# Designing a minibinder against a Pseudomonas lipocalin-like protein

The target is a lipocalin-like domain-containing protein from Pseudomonas.

Target sequence, possibly one domain of the protein: MRTPSKLILGLAFSLFGLSAQAACDLDLDGKWKVVQTSIGADGPRKVEDMPHEYGFKDGNIHVLMGFIDVTKTYSCNGKSFTINKLEPATMDVVSSAPGKMTWVEQGGKLYLYLERI

Starting minibinder: MTKEEKIEMFEKMIRFLYEARGYKVTIEKLPNGKARARAVKGDTTYIIDYDASTNELTYEKKINGKTPYKDPDGKDLI

This is the structural model for those sequences.
Amino acid sequence: MRTPSKLILGLAFSLFGLSAQAACDLDLDGKWKVVQTSIGADGPRKVEDMPHEYGFKDGNIHVLMGFIDVTKTYSCNGKSFTINKLEPATMDVVSSAPGKMTWVEQGGKLYLYLERI
Amino acid sequence: MTKEEKIEMFEKMIRFLYEARGYKVTIEKLPNGKARARAVKGDTTYIIDYDASTNELTYEKKINGKTPYKDPDGKDLI
Repeated sequence: MRTPSKLILGLAFSLFGLSAQAACDLDLDGKWKVVQTSIGADGPRKVEDMPHEYGFKDGNIHVLMGFIDVTKTYSCNGKSFTINKLEPATMDVVSSAPGKMTWVEQGGKLYLYLERI
Repeated sequence: MTKEEKIEMFEKMIRFLYEARGYKVTIEKLPNGKARARAVKGDTTYIIDYDASTNELTYEKKINGKTPYKDPDGKDLI
């Protein structure tokens, strides 16, 4: 009976660890409500008047937007996160303070202003 | 919610999803609580159909006028 090398097992654990956590600078966990939006950073702010919430837990993002209610996985790299779906959406977190964030979608001009709930 | 309120929410959702990404969005309100949205940018068109009576979405994506992808339940819209 051959004993598997401890080094091989260690490398497998290291690969899982590296792929899971290496570069996230965000504290996303919890529930967030979109309270305002704007087009451009200096554009007029509109009060959000539909259900619009994001919940982050255990590598999952729960999206409530109007009557859309779905859960996807997400990934985080630096100060950006990406919703993993057929057409991925990446959000840059451009401001973060206790209970408040501002997101902008990459490639676009849509700003989301969020409060923790 | 009334069917009219659901159609208004549908329009808000579609404009949120597409206008900031540079799509030109048109919404056609149809009889019997139905609506069709069309989002166009370059050679890409999304057509999204909504039925407020069933609260169901379907969408398709066309590139160069062809339909390479359909999502009849709208589950990948987000």

All structures and binding outcomes described here are computed predictions, not measurements.

Mutant 1. With N55Y, the binder may well bind the target just as before, according to the prediction. Binder Asn55, on strand 4, only grazes target Phe67, whereas the larger tyrosine rests against it. The added aromatic contact brings no clear benefit, so the starting design remains the incumbent, the best design so far and the parent of the next mutant.

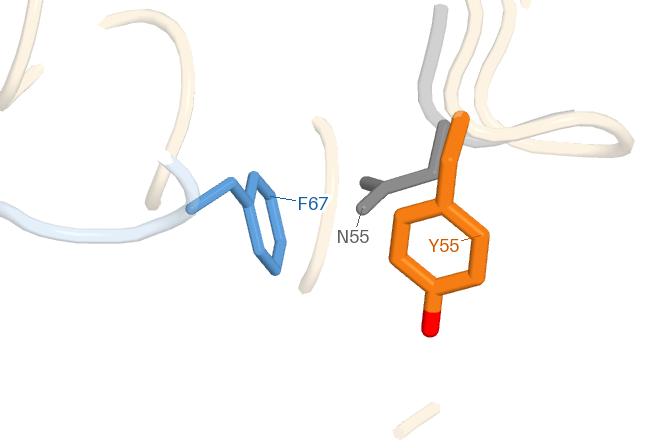
N55Y beside target Phe67, with the old side chain gray, the new one orange and the target's residues blue. These views use one predicted model apiece and draw its polar contacts as dashes; the text goes by what most predictions agree on, which may be fewer bonds.

Mutant 2. The M9Q, R21F, L57F and K75L variant's predicted affinity probably sinks below the incumbent's. In the incumbent, Met9 on helix 1 lies against target Pro51, Gly66 and Phe67, and binder Leu57 also meets that phenylalanine. In the binder's loops, Arg21 forms a salt bridge with target Glu105, and the Lys75 backbone hydrogen-bonds to target Lys72. The mutant cannot be placed reliably on the target, so it is dropped without a structural explanation.

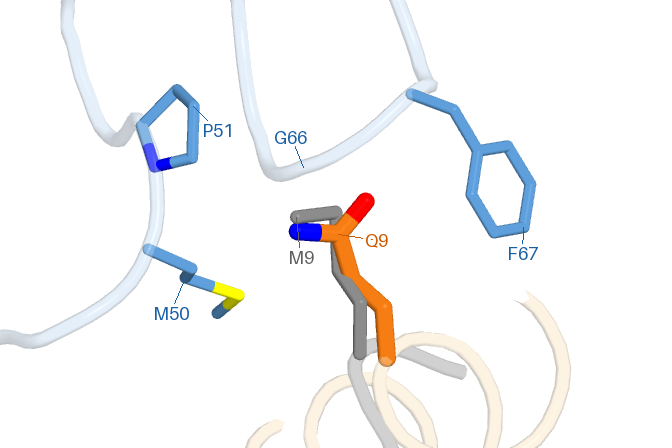
M9Q with target Met50, Pro51, Gly66 and Phe67.

Mutant 3. Taken together, A20P and I78V appear to favor binding in the model. Proline at loop position 20 keeps alanine's contact with target Leu110 and also reaches target Ile39. At the binder's C-terminus, valine still meets target Val63, Met65 and Ile68, although a backbone hydrogen bond to target Lys85 disappears. Proline's wider nonpolar contact may help, but neither substitution is tested alone. Both are carried forward.

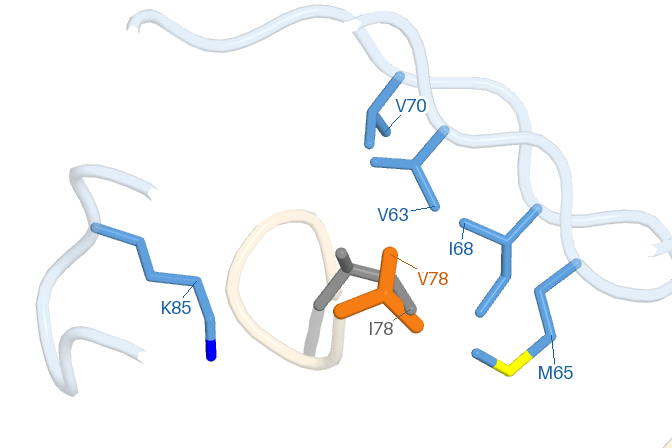
I78V with target Val63, Met65, Ile68, Val70 and Lys85.

Mutant 4. The K75S variant is predicted to bind about as tightly as the incumbent. This loop residue hydrogen-bonds to target Lys72 through its backbone, which serine does just as lysine did. That probably explains the indifference, and Lys75 stays in the binder.

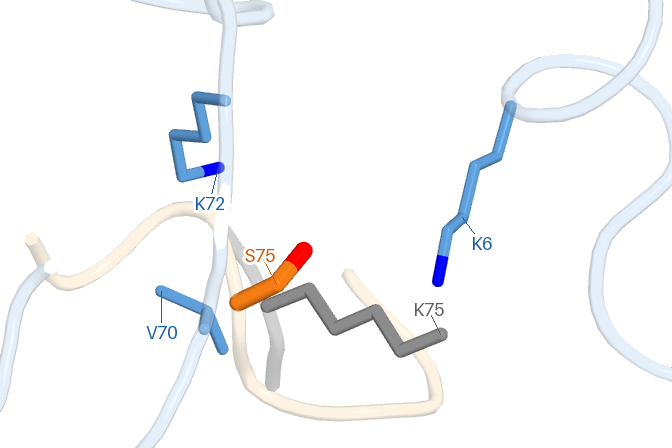
K75S with target Lys6, Val70 and Lys72.

Mutant 5. When it comes to D76F, predicted binding gets worse. Binder Asp76, in a loop, sits against target Lys85 and Leu86 and hydrogen-bonds to the backbone of target Leu86 and Glu87, despite the latter's like charge. Phenylalanine cannot make those side-chain bonds and instead contacts target Ile68, Val70 and Leu86. The binder shifts, and among other losses its Phe10 leaves target Phe67 and its Tyr46 no longer hydrogen-bonds to target Glu87. In this background, aspartate seems to help set the pose, and it is retained.

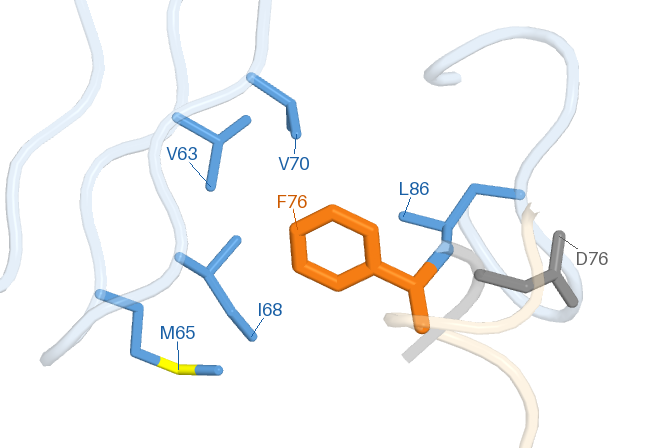
D76F, with the old binder laid onto the new pose, near target Val63, Met65, Ile68, Val70 and Leu86.

Mutant 6. If R21N, D51N, Y69F and G74A are made, the binder is expected to bind better. On strand 5, Phe69 gives up tyrosine's hydrogen bond to target Glu87 but now lies against both that residue and target Leu86. Binder Asn21 loses the salt bridge to target Glu105, while positions 51 and 74 have no steady contact before or after. Binder Asp76 gains a salt bridge to target Lys72 and sheds both its hydrogen bond and its charge conflict with target Glu87. Better packing and charge pairing may contribute, and all four substitutions enter the incumbent.

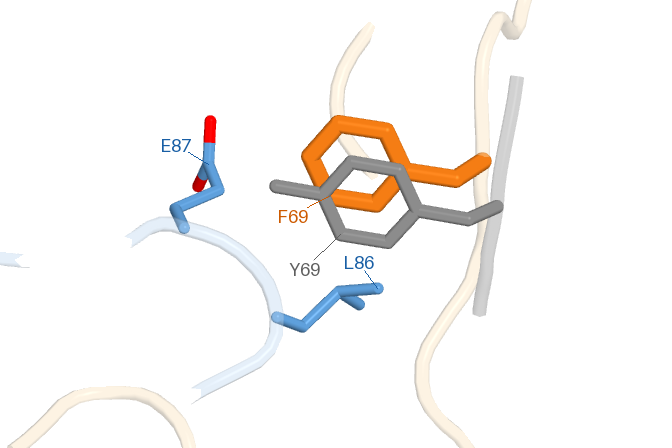
Y69F with target Leu86 and Glu87.

Mutant 7. With K6R, M9K, F16K and N21R, the modelled binder may well bind far less avidly. Phe16, on helix 1, nestles among target Met50, His52, Met65, Leu110 and Leu112; lysine keeps only Met50 of these and pairs with target Glu48. Binder Lys9 loses nearly all of methionine's contacts, position 6 still only skims target Phe67, and binder Arg21 regains its bridge to target Glu105. The combined loss of nonpolar contact plausibly outweighs the added salt bridges. The incumbent stands.

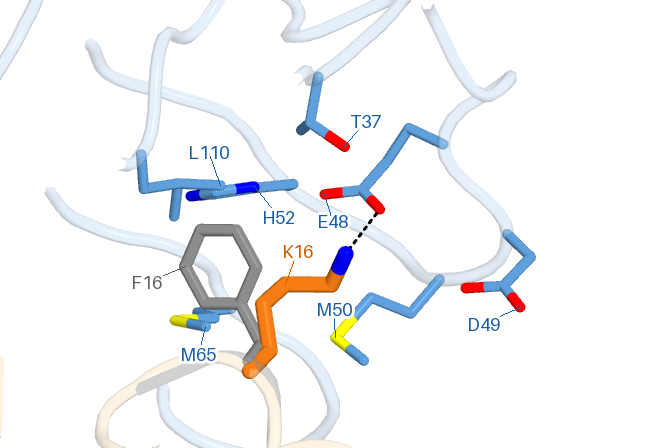
F16K with target Thr37, Glu48, Asp49, Met50, His52, Met65 and Leu110.

Mutant 8. The F10W, L57I, F69L and D71T variant's computed affinity probably falls below the incumbent's. Binder Trp10 hardly reaches target Phe67, Ile57 loses leucine's contact with target Ile68, and Leu69 lets go of target Leu86 and Glu87. Binder Thr71 adds only a glancing touch on target Leu86. Several nonpolar contacts thin at once, suggesting that shape matters as well as hydrophobicity. None of the four is kept.

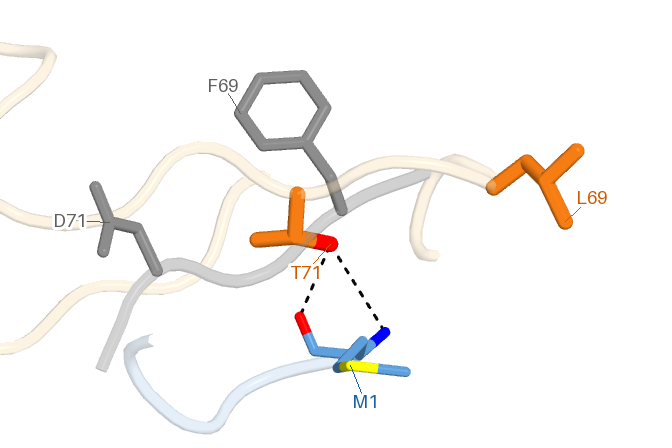
F69L and D71T, with the old binder laid onto the new pose, and target Met1.

Mutant 9. Taken on its own, T67I appears binding-neutral in the prediction. Neither side chain at this strand 5 position steadily touches the target. Nearby contacts rearrange, with binder Asp76 trading its salt bridge to target Lys72 for a hydrogen bond to the backbone of target Glu87, to no evident net effect. The incumbent is unchanged.

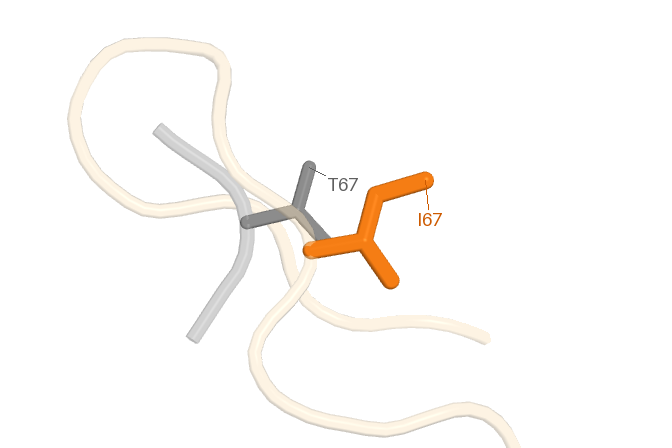
T67I, with no target residue close enough to draw.

Mutant 10. The M13F, F16R, P20A and F69Y variant is modelled as binding far less tightly than the incumbent. Binder Arg16 leaves the hydrophobic patch for salt bridges with target Glu48 and Asp49, close to the like charge of target Lys46. On the same helix, Phe13 exchanges target Gly66 and Phe67 for Met50 and Met65. Binder Tyr69 loses steady contact, while Ala20 keeps proline's partners. The losses may add up, but no single substitution can be blamed, and all are discarded.

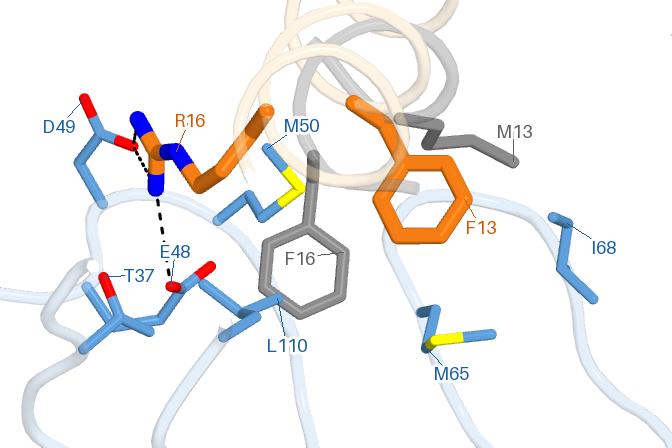
F16R and M13F with target Thr37, Glu48, Asp49, Met50, Met65, Ile68 and Leu110.

Mutant 11. As for L57E, K75Y, D76P and L77I, predicted binding gets much worse. Binder Glu57 puts a charge where leucine lay against target Ile68, and Pro76 loses aspartate's salt bridge to target Lys72 and backbone hydrogen bond to target Lys85. Binder Tyr75 and Asp73 pick up similar bonds, while Ile77 makes only faint contacts. Proline, which restricts the backbone and lacks an amide hydrogen, may reshape this loop, though its effect is not isolated. The incumbent holds.

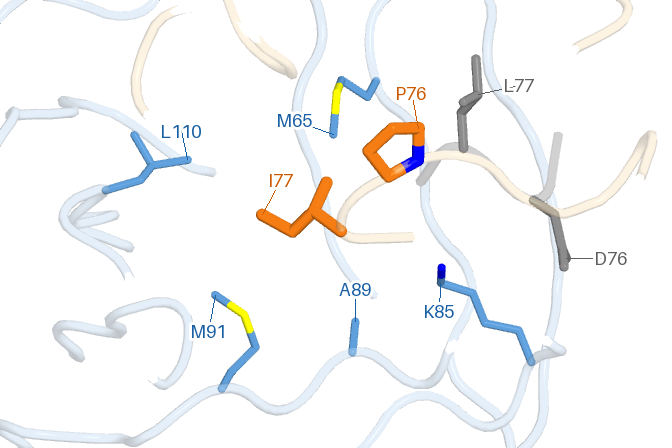
D76P and L77I, with the old binder laid onto the new pose, near target Met65, Lys85, Ala89, Met91 and Leu110.

Mutant 12. If F16R, Y59L, K75R and D76F are made, the binder is expected to bind about equally well. This time Arg16 bridges to target Glu48 and Asp49 while still lying against target Met50, Met65 and Leu110, which may compensate for the missing ring. Binder Leu59 has no steady contact, Arg75 only slight ones, and Phe76 keeps target Leu86 but loses aspartate's polar bonds. The contacts do not explain why D76F is tolerated here but costly alone. Nothing is carried forward.

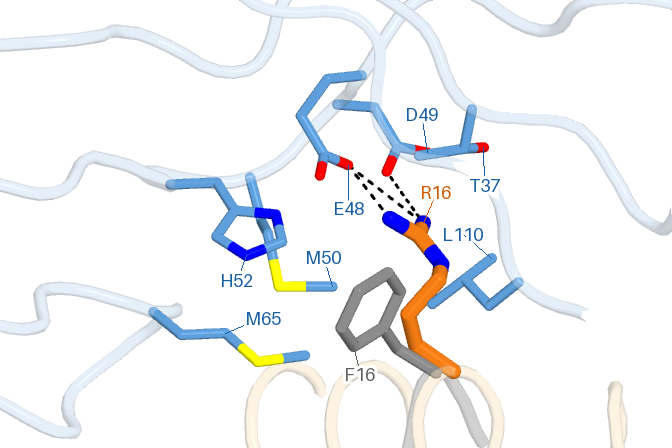
F16R with target Thr37, Glu48, Asp49, Met50, His52, Met65 and Leu110.

Mutant 13. With P68K, the binder may well bind more avidly, the model predicts. Neither proline nor lysine at this strand 5 position steadily contacts the target. Binder Asp76 switches from target Lys72 to the backbone of Glu87, but it does so in mutant 9 without benefit, so the contacts leave the gain unexplained. Removing a proline might let the strand form more regularly. Lys68 joins the incumbent.

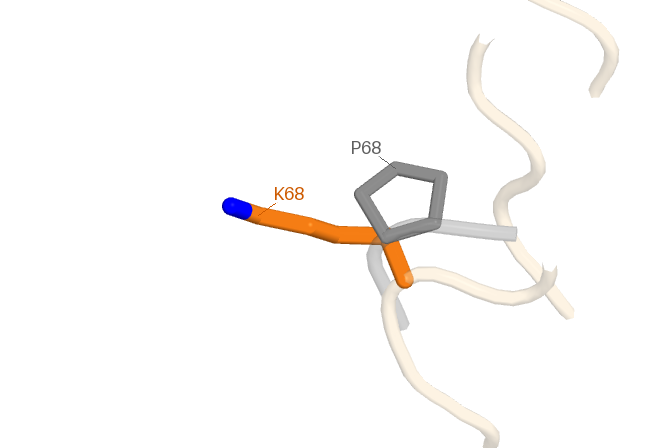
P68K, with no target residue close enough to draw.

Mutant 14. The F10Y variant's predicted affinity probably stays level with the incumbent's. Either ring on helix 1 rests against target Phe67, and the added hydroxyl seems to matter little. The binder keeps Phe10.

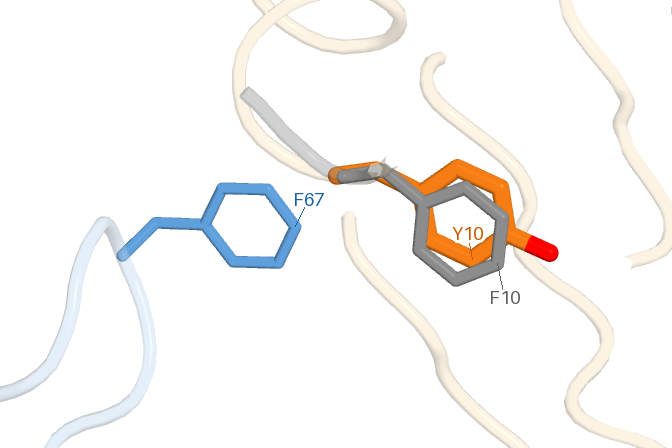
F10Y with target Phe67.

Mutant 15. Taken as a pair, M13H and D76E appear to disfavor binding strongly in the model. The incumbent's Met13 lies against target Gly66, Phe67 and Ile68, and its Asp76 hydrogen-bonds along target residues 85 to 87. Histidine is more polar than methionine and glutamate longer than aspartate, so either could fit poorly, but without a trustworthy pose this is conjecture. Both are rejected.

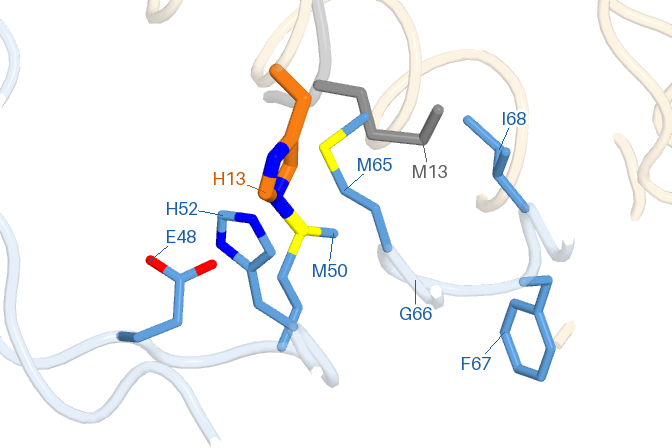
M13H with target Glu48, Met50, His52, Met65, Gly66, Phe67 and Ile68.

Mutant 16. The complex between the target and the Y59R variant is predicted to be tighter than the incumbent's. Binder Tyr59, on strand 4, scarcely reaches target Glu87, whereas arginine forms a salt bridge with it. Binder Lys61 loses some contact with that glutamate but keeps its own bridge. The extra charge pair probably accounts for the gain, and Arg59 is kept.

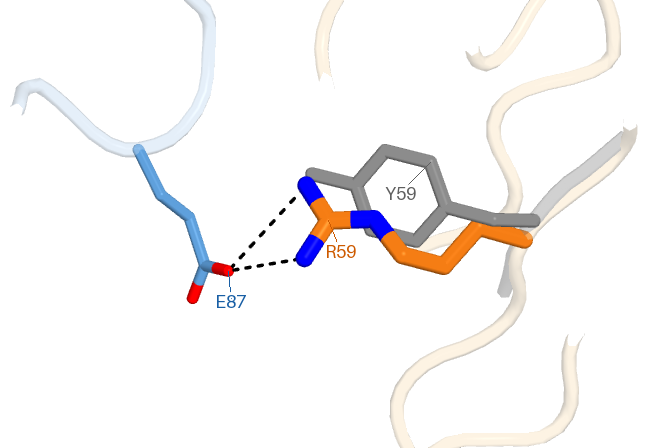
Y59R with target Glu87.

The best design overall is mutant 16, which carries A20P, R21N, D51N, Y59R, P68K, Y69F, G74A and I78V. It is predicted to bind far better than the start, with a confidently modelled interface.

Final sequence: MTKEEKIEMFEKMIRFLYEPNGYKVTIEKLPNGKARARAVKGDTTYIIDYNASTNELTREKKINGKTKFKDPDAKDLV

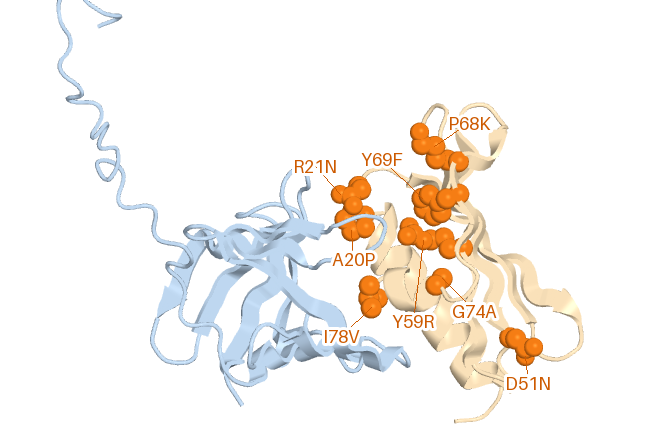
The whole final complex, with the target pale blue, the binder pale orange and side chains that differ from the start as orange spheres.

The predictions favor a binder that covers the target's hydrophobic surface with well-fitted nonpolar side chains. Binder Met9, Met13, Tyr50, Leu57 and phenylalanine or tyrosine at position 10 surround target Phe67. Binder Phe16, Leu17 and Pro20 cover the patch around target Met50, Met65, Leu110 and Ile39. Binder Val78 meets target Val63, Met65 and Ile68, and binder Phe69 rests on target Leu86 and Glu87.

Around that surface they favor complementary charges: binder Lys12 for target Asp49, binder Arg59 and Lys61 for target Glu87, and binder Asp76 for target Lys72 and the backbone near Leu86. They also prefer lysine to proline at binder position 68. They generally argue against replacing Asp76, or exchanging several nonpolar contacts for polar ones, although much of that evidence comes from combined substitutions. Arginine at binder position 16 is tolerated only in the mutant where it keeps part of the hydrophobic contact.